Researcher: The target is a LysR family transcriptional regulator from Gammaproteobacteria.

Target sequence: MDQLRAIKYFSKVVETGSFTKAANAFKVPPSSLSRRVSDLEKSLGATLLKRSTRIVKLTEVGQVYYDDMQQVLDQIEQSKETVRSYQTTPMGRLRISSMVGFGEKNTATTVG

Starting minibinder: SIDLEAMLEDILRLFDDFGYEPGILVPPGENDEPSVREDPNRPGVFYVDVDENGRPIRIIITVDGASRRIRRRLLRELKLILRRHL

Predicted complex (target, then binder):
């Protein structure tokens, strides 16, 4: 729960190269975002980022974790979109797959 | 071989002079020849590849809100900074 938020914060720092820019993207104080990332690092037992005043350095394990977490975040977002699609369809996605011959069909693989 | 800290100071001064606050990321090393380029798919993202005493360093610089004209000027200035440190 809080771990997911920390992963999103960490990922944004990598994407932007800046704790301040990352914090602005989430509309939270930079100190709050920095603390969440530090808590994530403590829970992992590893340093993912080293920062100086204006430069963010990504450690080797930080790079590996970032790459892995992009896959996880993407899957989470795809799963959310699947759930949302059921809210707009009375019979859900399974009914669409079962009603062959009514026009366009989704593949077995769902993308967000 | 370049003095990484001196080069980073010049880069930060450049962006201060232009009035932009960049994000600067230094990932773990990837080996490329010294160069400066803008990511063709992500406007405002610049790669500065240097060699510090046999250690390959990539500096990733992200700037938001700069026009194409400003980004071209930044790219030119980054290349001049690299040249001064080679």

Modeller: All structures and effects discussed here are computed by a structural model, so they are plausible but untested predictions.

Researcher: What does G23E do in the binder's first strand?

Modeller: It is predicted to impair binding severely. Gly23 sits lightly against target Thr16, Gly17, Ser18 and Lys21, while the glutamate version has no reliable placement. There may be little room for a side chain here.

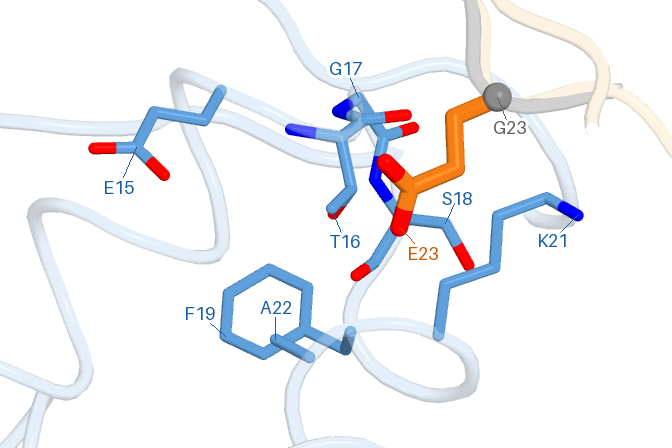
G23E overlaid on the earlier pose near target Thr16, Gly17, Ser18 and Lys21, with the old side chain gray, the new one orange and target residues blue. These views use one predicted model apiece and draw its polar contacts as dashes; the discussion ignores those that don't recur across predictions.

Researcher: And L8M and L12Y in the first helix, with E21F in a loop?

Modeller: Predicted affinity is far lower. Originally Leu8 rests on target Ile55 and Leu12 on target Arg54, with which Glu21 forms a salt bridge. Phenylalanine cannot make that charge pair, but the model settles on no pose, so the blame cannot be divided.

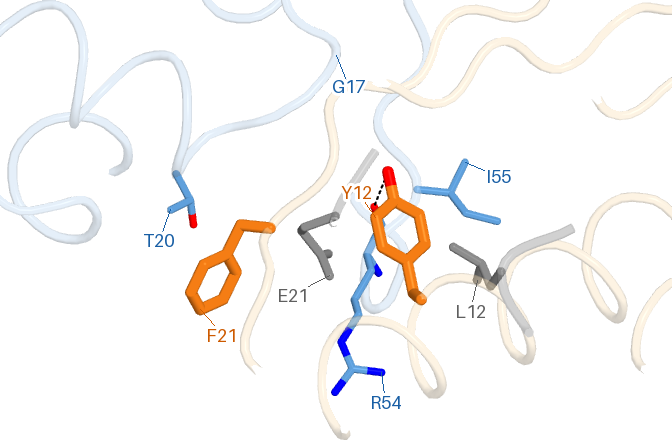
E21F and L12Y near target Arg54 and Ile55.

Researcher: What about G23Y?

Modeller: It is predicted to impair binding. Tyr23 lies against target Ser18 and Lys21, but backbone hydrogen bonds disappear between binder Glu21 and target Lys21, and between binder Ile24 and target Gly17. As with glutamate, added bulk probably keeps the backbones apart.

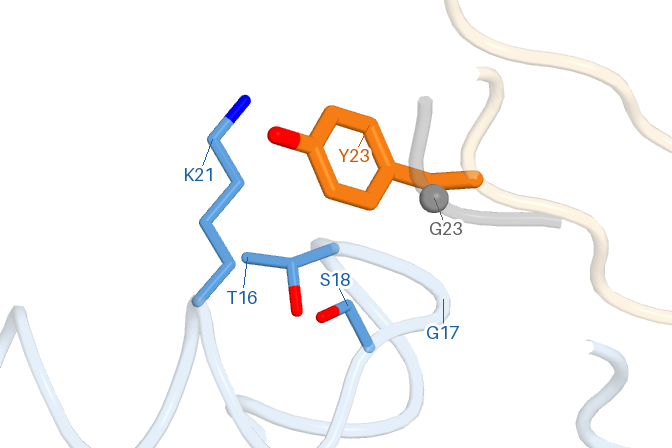
G23Y beside target Thr16, Gly17, Ser18 and Lys21.

Researcher: How does P22D fare, in the loop before that strand?

Modeller: Predicted affinity drops sharply. Pro22 only grazes target Lys21 and Arg54. Aspartate might seem suited to those positive charges, yet no dependable complex emerges. Perhaps proline's rigidity shapes the loop.

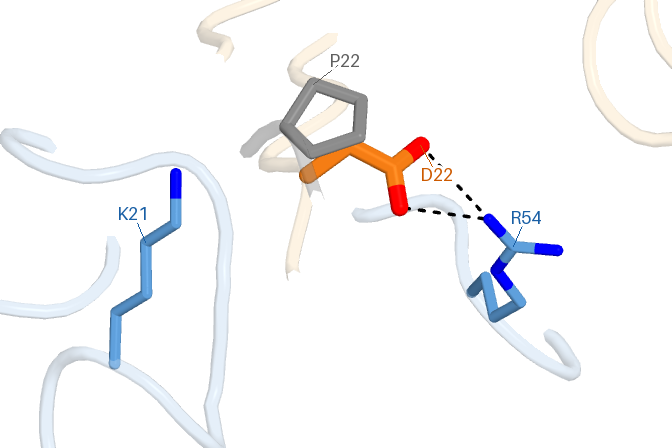
P22D near target Lys21 and Arg54.

Researcher: Suppose we combine E5P, D16E and I24A?

Modeller: Together they are predicted to impair binding greatly. In the working design, Glu5 brushes target Lys57, Asp16 pairs with target Arg54, and Ile24 covers target Ile55. The variant's position is uncertain. Proline could disturb the helix and alanine offers less hydrophobic surface, but neither is tested alone.

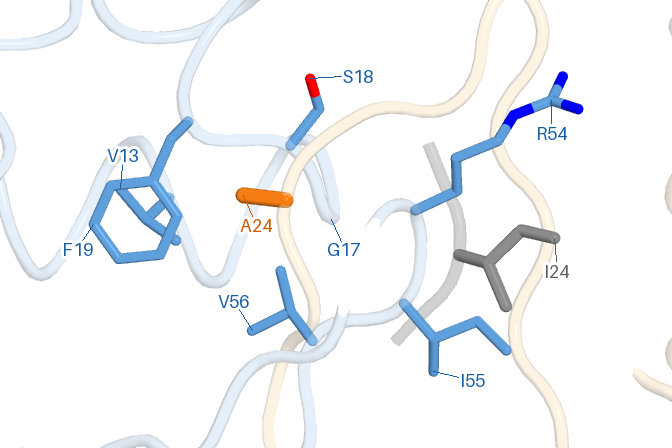
I24A overlaid on the earlier pose near target Gly17, Ile55 and Val56.

Researcher: What happens with I24Y, L25R and P28A along the first strand?

Modeller: Predicted affinity is much lower, and the binder finds no convincing position. These mutations replace Ile24 on target Ile55, Leu25 on target Val14 and Val56, and Pro28 against target Leu58, Thr59, Glu60 and Gln63. Putting arginine on a hydrophobic patch is one possible cause.

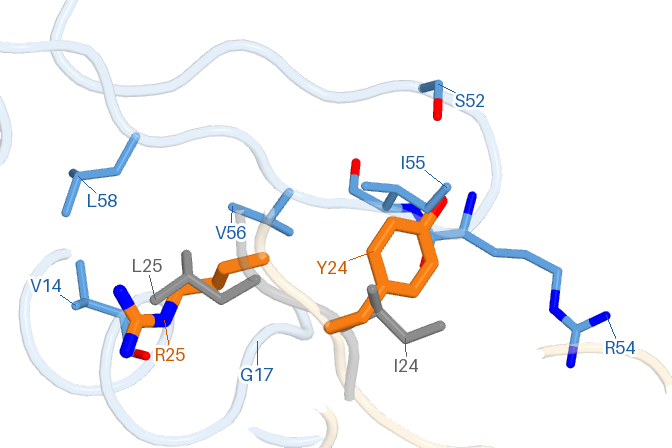
I24Y and L25R overlaid on the earlier pose near target Val14, Ile55 and Val56.

Researcher: And D16P alone?

Modeller: A large loss of affinity is predicted, with no trustworthy pose. Proline cannot keep Asp16's salt bridge to target Arg54, and it lacks the backbone NH that helices use. Either could matter.

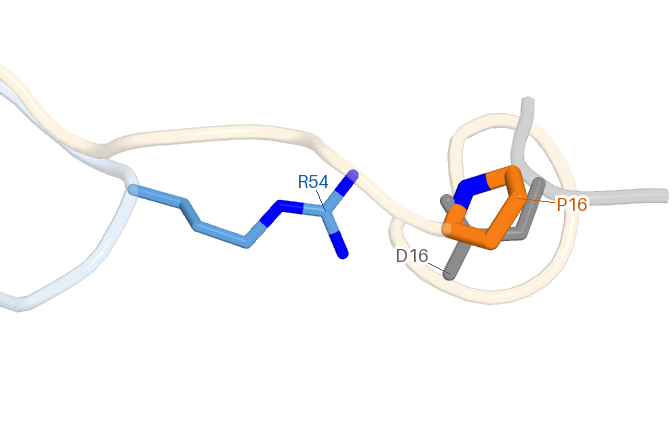
D16P overlaid on the earlier pose near target Arg54.

Researcher: How about E5R, I24S and L25Y?

Modeller: That set is predicted to impair binding heavily, leaving the complex unresolved. Arg5 would bring positive charge near target Lys57, Ser24 would replace the hydrophobic contact with target Ile55, and Tyr25 might crowd target Val14 and Val56. Their separate effects are unknown.

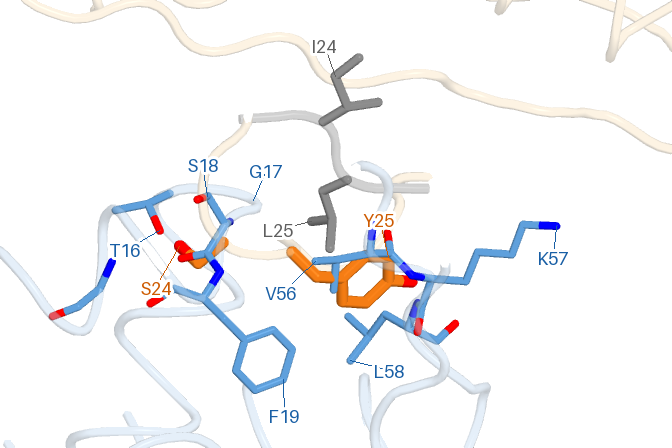
L25Y and I24S overlaid on the earlier pose near target Gly17, Val56 and Leu58.

Researcher: What does A6R do in the first helix?

Modeller: It is predicted to improve binding, and it joins the working design. Neither Ala6 nor Arg6 touches the target consistently, so the contacts do not explain the gain.

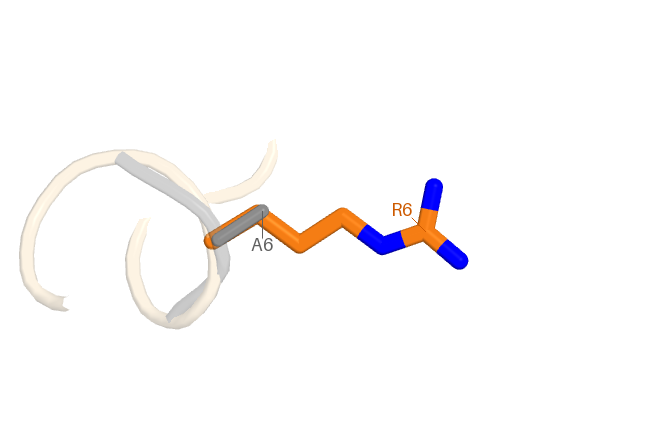
A6R, with no target residue close enough to draw.

Researcher: On that background, what about P28D?

Modeller: Predicted affinity is lower, so Pro28 stays. Asp28 makes a backbone hydrogen bond with target Leu58, and binder Glu5 gains a salt bridge to target Lys57. However, proline's packing against target Leu58 and Gln63 is lost, and the new carboxylate lies by target Glu60, which may repel it.

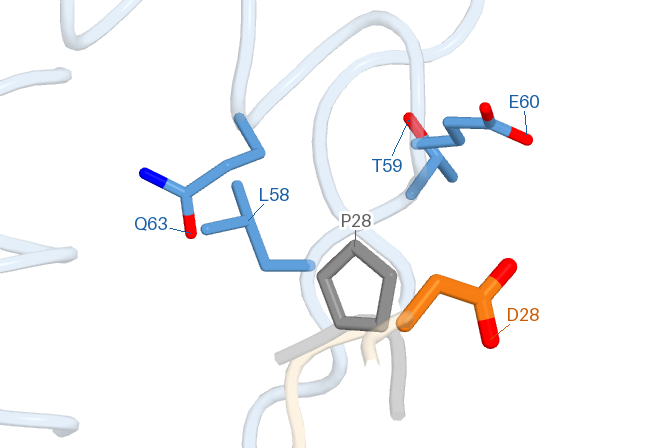
P28D beside target Leu58, Thr59, Glu60 and Gln63.

Researcher: And Y20Q, P27R and P28D together?

Modeller: They are predicted to improve binding greatly, and all three enter the working design. Where Pro27 only skimmed target Leu58 and Gln63, Arg27 lies against them and forms a salt bridge with target Asp67. Asp28 now hydrogen-bonds to target Gln63 and no longer rests on target Glu60. In the loop, Gln20 grazes target Lys21, whereas Tyr20 had no lasting contact. Elsewhere, binder Glu5 pairs with target Lys57, binder Leu12 reaches target Ile55, and binder Leu25 reaches target Leu58.

Researcher: Which mutation is responsible?

Modeller: Arg27 is a plausible contributor, but it is never tested alone. Since P28D by itself lowers predicted affinity, its effect may depend on its neighbors.

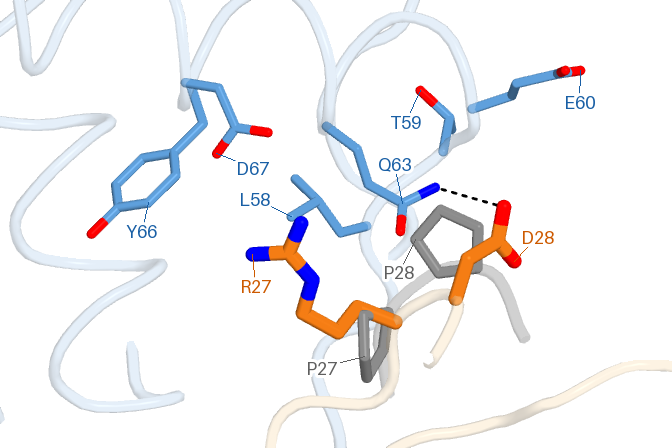
P27R and P28D beside target Leu58, Glu60, Gln63 and Asp67.

Researcher: What about T62V in the fourth strand?

Modeller: Predicted affinity is essentially unchanged, and Thr62 stays. Threonine lightly touches target Glu15, Thr16 and Lys21, while the similarly sized valine settles against target Thr16. Binder Asp28 loses its side-chain hydrogen bond and packing with target Gln63, so those may be dispensable or offset.

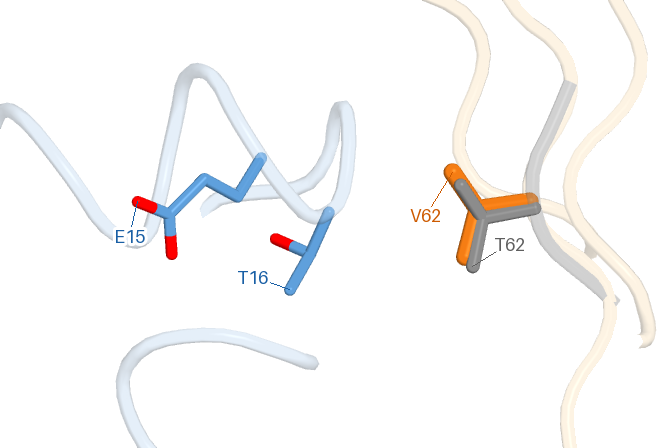
T62V beside target Glu15 and Thr16.

Researcher: And L25A in the first strand?

Modeller: It is predicted to impair binding. Leu25 fills the space against target Val14, Val56 and Leu58, which alanine hardly reaches. Binder Thr62 gains a hydrogen bond to target Thr16, but that apparently cannot make up for the lost hydrophobic contact.

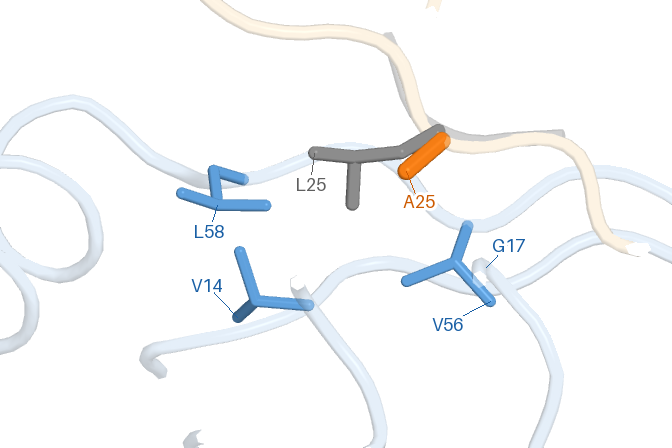
L25A beside target Val14, Gly17, Val56 and Leu58.

Researcher: What does V36A do in the second strand?

Modeller: The model predicts about the same affinity, and Val36 is retained. Neither side chain has a persistent contact with the target.

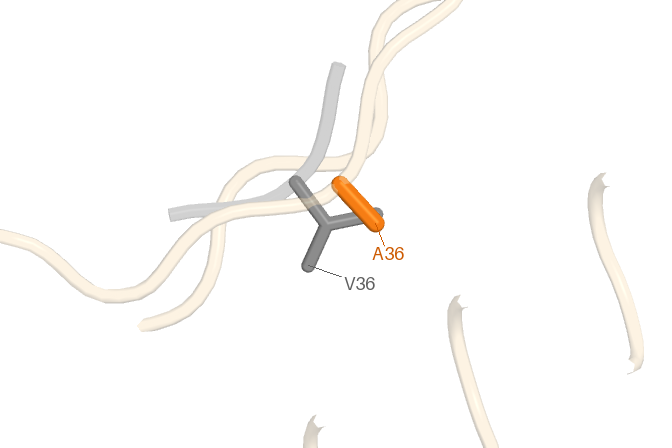
V36A, with no target residue near enough to show.

Researcher: How do L12K, E21H and L25T fare?

Modeller: Predicted affinity falls steeply. Lys12 keeps leucine's contacts with target Arg54 and Ile55 and adds a hydrogen bond to the backbone of target Thr53. His21 loses the salt bridge to target Arg54. Thr25 trades hydrophobic packing for hydrogen bonds to the backbone of target Val14 and Gly17. The new bonds seem a poor exchange, though no mutation is isolated.

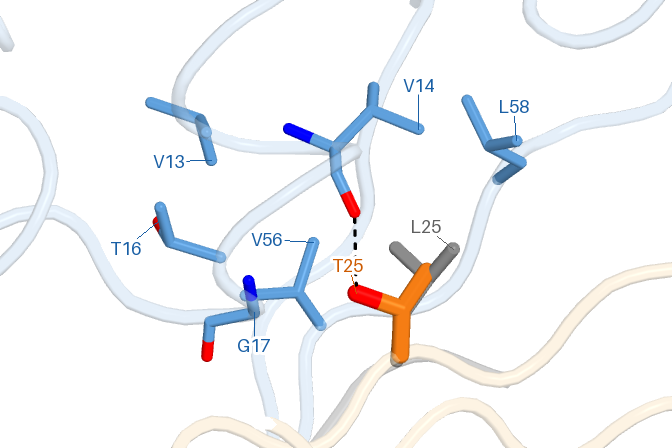
L25T beside target Val14, Gly17, Val56 and Leu58.

Researcher: What about F15P in the first helix, with I24V and L25K?

Modeller: They are predicted to impair binding drastically, and no clear pose remains. Phe15 has only a glancing contact with target Arg54, but proline could distort its helix. Val24 offers target Ile55 less surface than isoleucine, and Lys25 would put a charge on leucine's hydrophobic patch. Any of these might contribute.

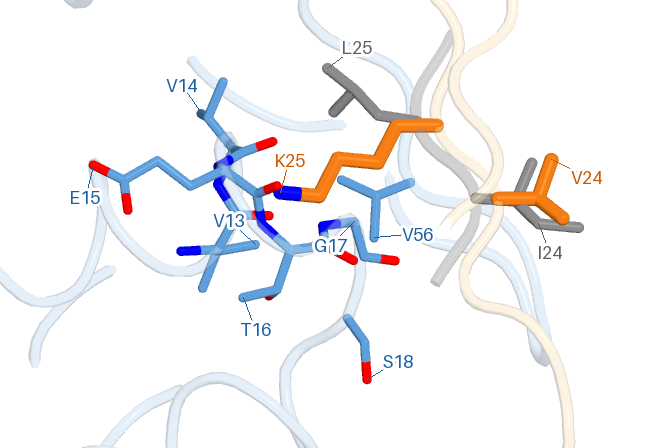
L25K and I24V overlaid on the earlier pose near target Val14, Gly17 and Val56.

Researcher: And F15Y, D16N and L25I?

Modeller: Predicted affinity is lower. Tyr15 loses phenylalanine's faint contact with target Arg54, and Asn16 reduces the salt bridge there to a hydrogen bond. Ile25 still covers the hydrophobic patch, but binder Val26 stops packing against target Lys57 and binder Asp28 loosens from target Gln63. The lost charge or isoleucine's branching could be responsible.

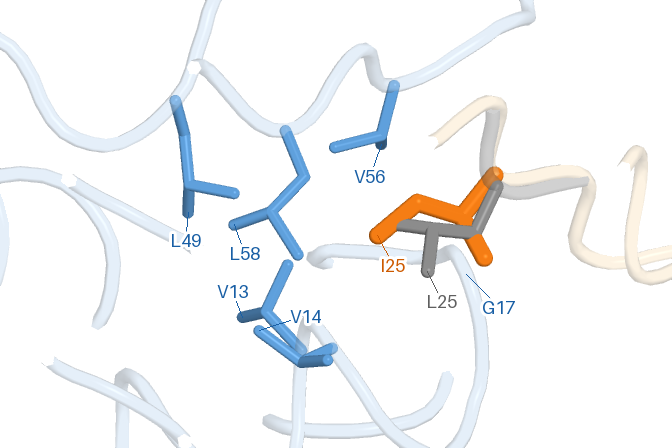
L25I beside target Val14, Gly17, Val56 and Leu58.

Researcher: Which design is best overall?

Modeller: The one carrying A6R, Y20Q, P27R and P28D. Its predicted affinity is far higher than the starting design's, and its interface is modelled with confidence.

Final sequence: SIDLERMLEDILRLFDDFGQEPGILVRDGENDEPSVREDPNRPGVFYVDVDENGRPIRIIITVDGASRRIRRRLLRELKLILRRHL

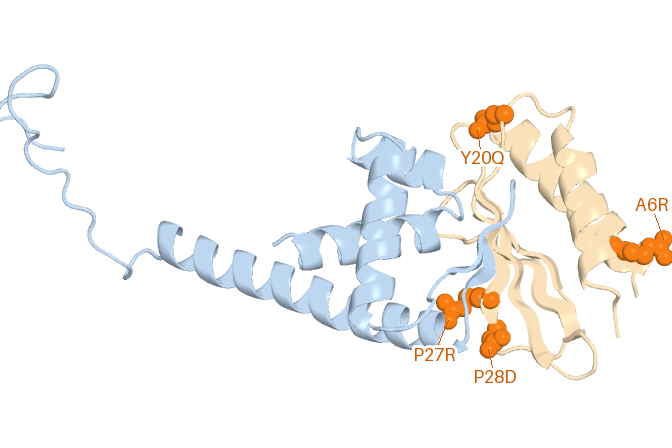
The final complex, with the target pale blue, the binder pale orange and side chains that differ from the start as orange spheres.

Researcher: What does this target want from a binder?

Modeller: The predictions favor a strand whose backbone pairs with target Gly17, Val56 and Leu58, here through binder Ile24 and Val26. Hydrophobic side chains support it: binder Leu25 on target Val14, Val56 and Leu58, and binder Leu8, Leu12 and Ile24 on target Ile55.

Around that core, the favored design matches charges. Binder Asp16 and Glu21 meet target Arg54, binder Glu5 meets target Lys57, and binder Asp64 meets target Lys21. Binder Arg27 reaches target Asp67, with binder Asp28 beside target Gln63. Arg6 is also favored, for reasons the contacts do not reveal.

The predictions argue for keeping binder Gly23 and Pro22, and against shrinking Leu25 or introducing P28D alone. Designs that put proline into the first helix, make position 25 polar or remove the acids facing target Arg54 also fare poorly, although most of that evidence comes from combined mutations.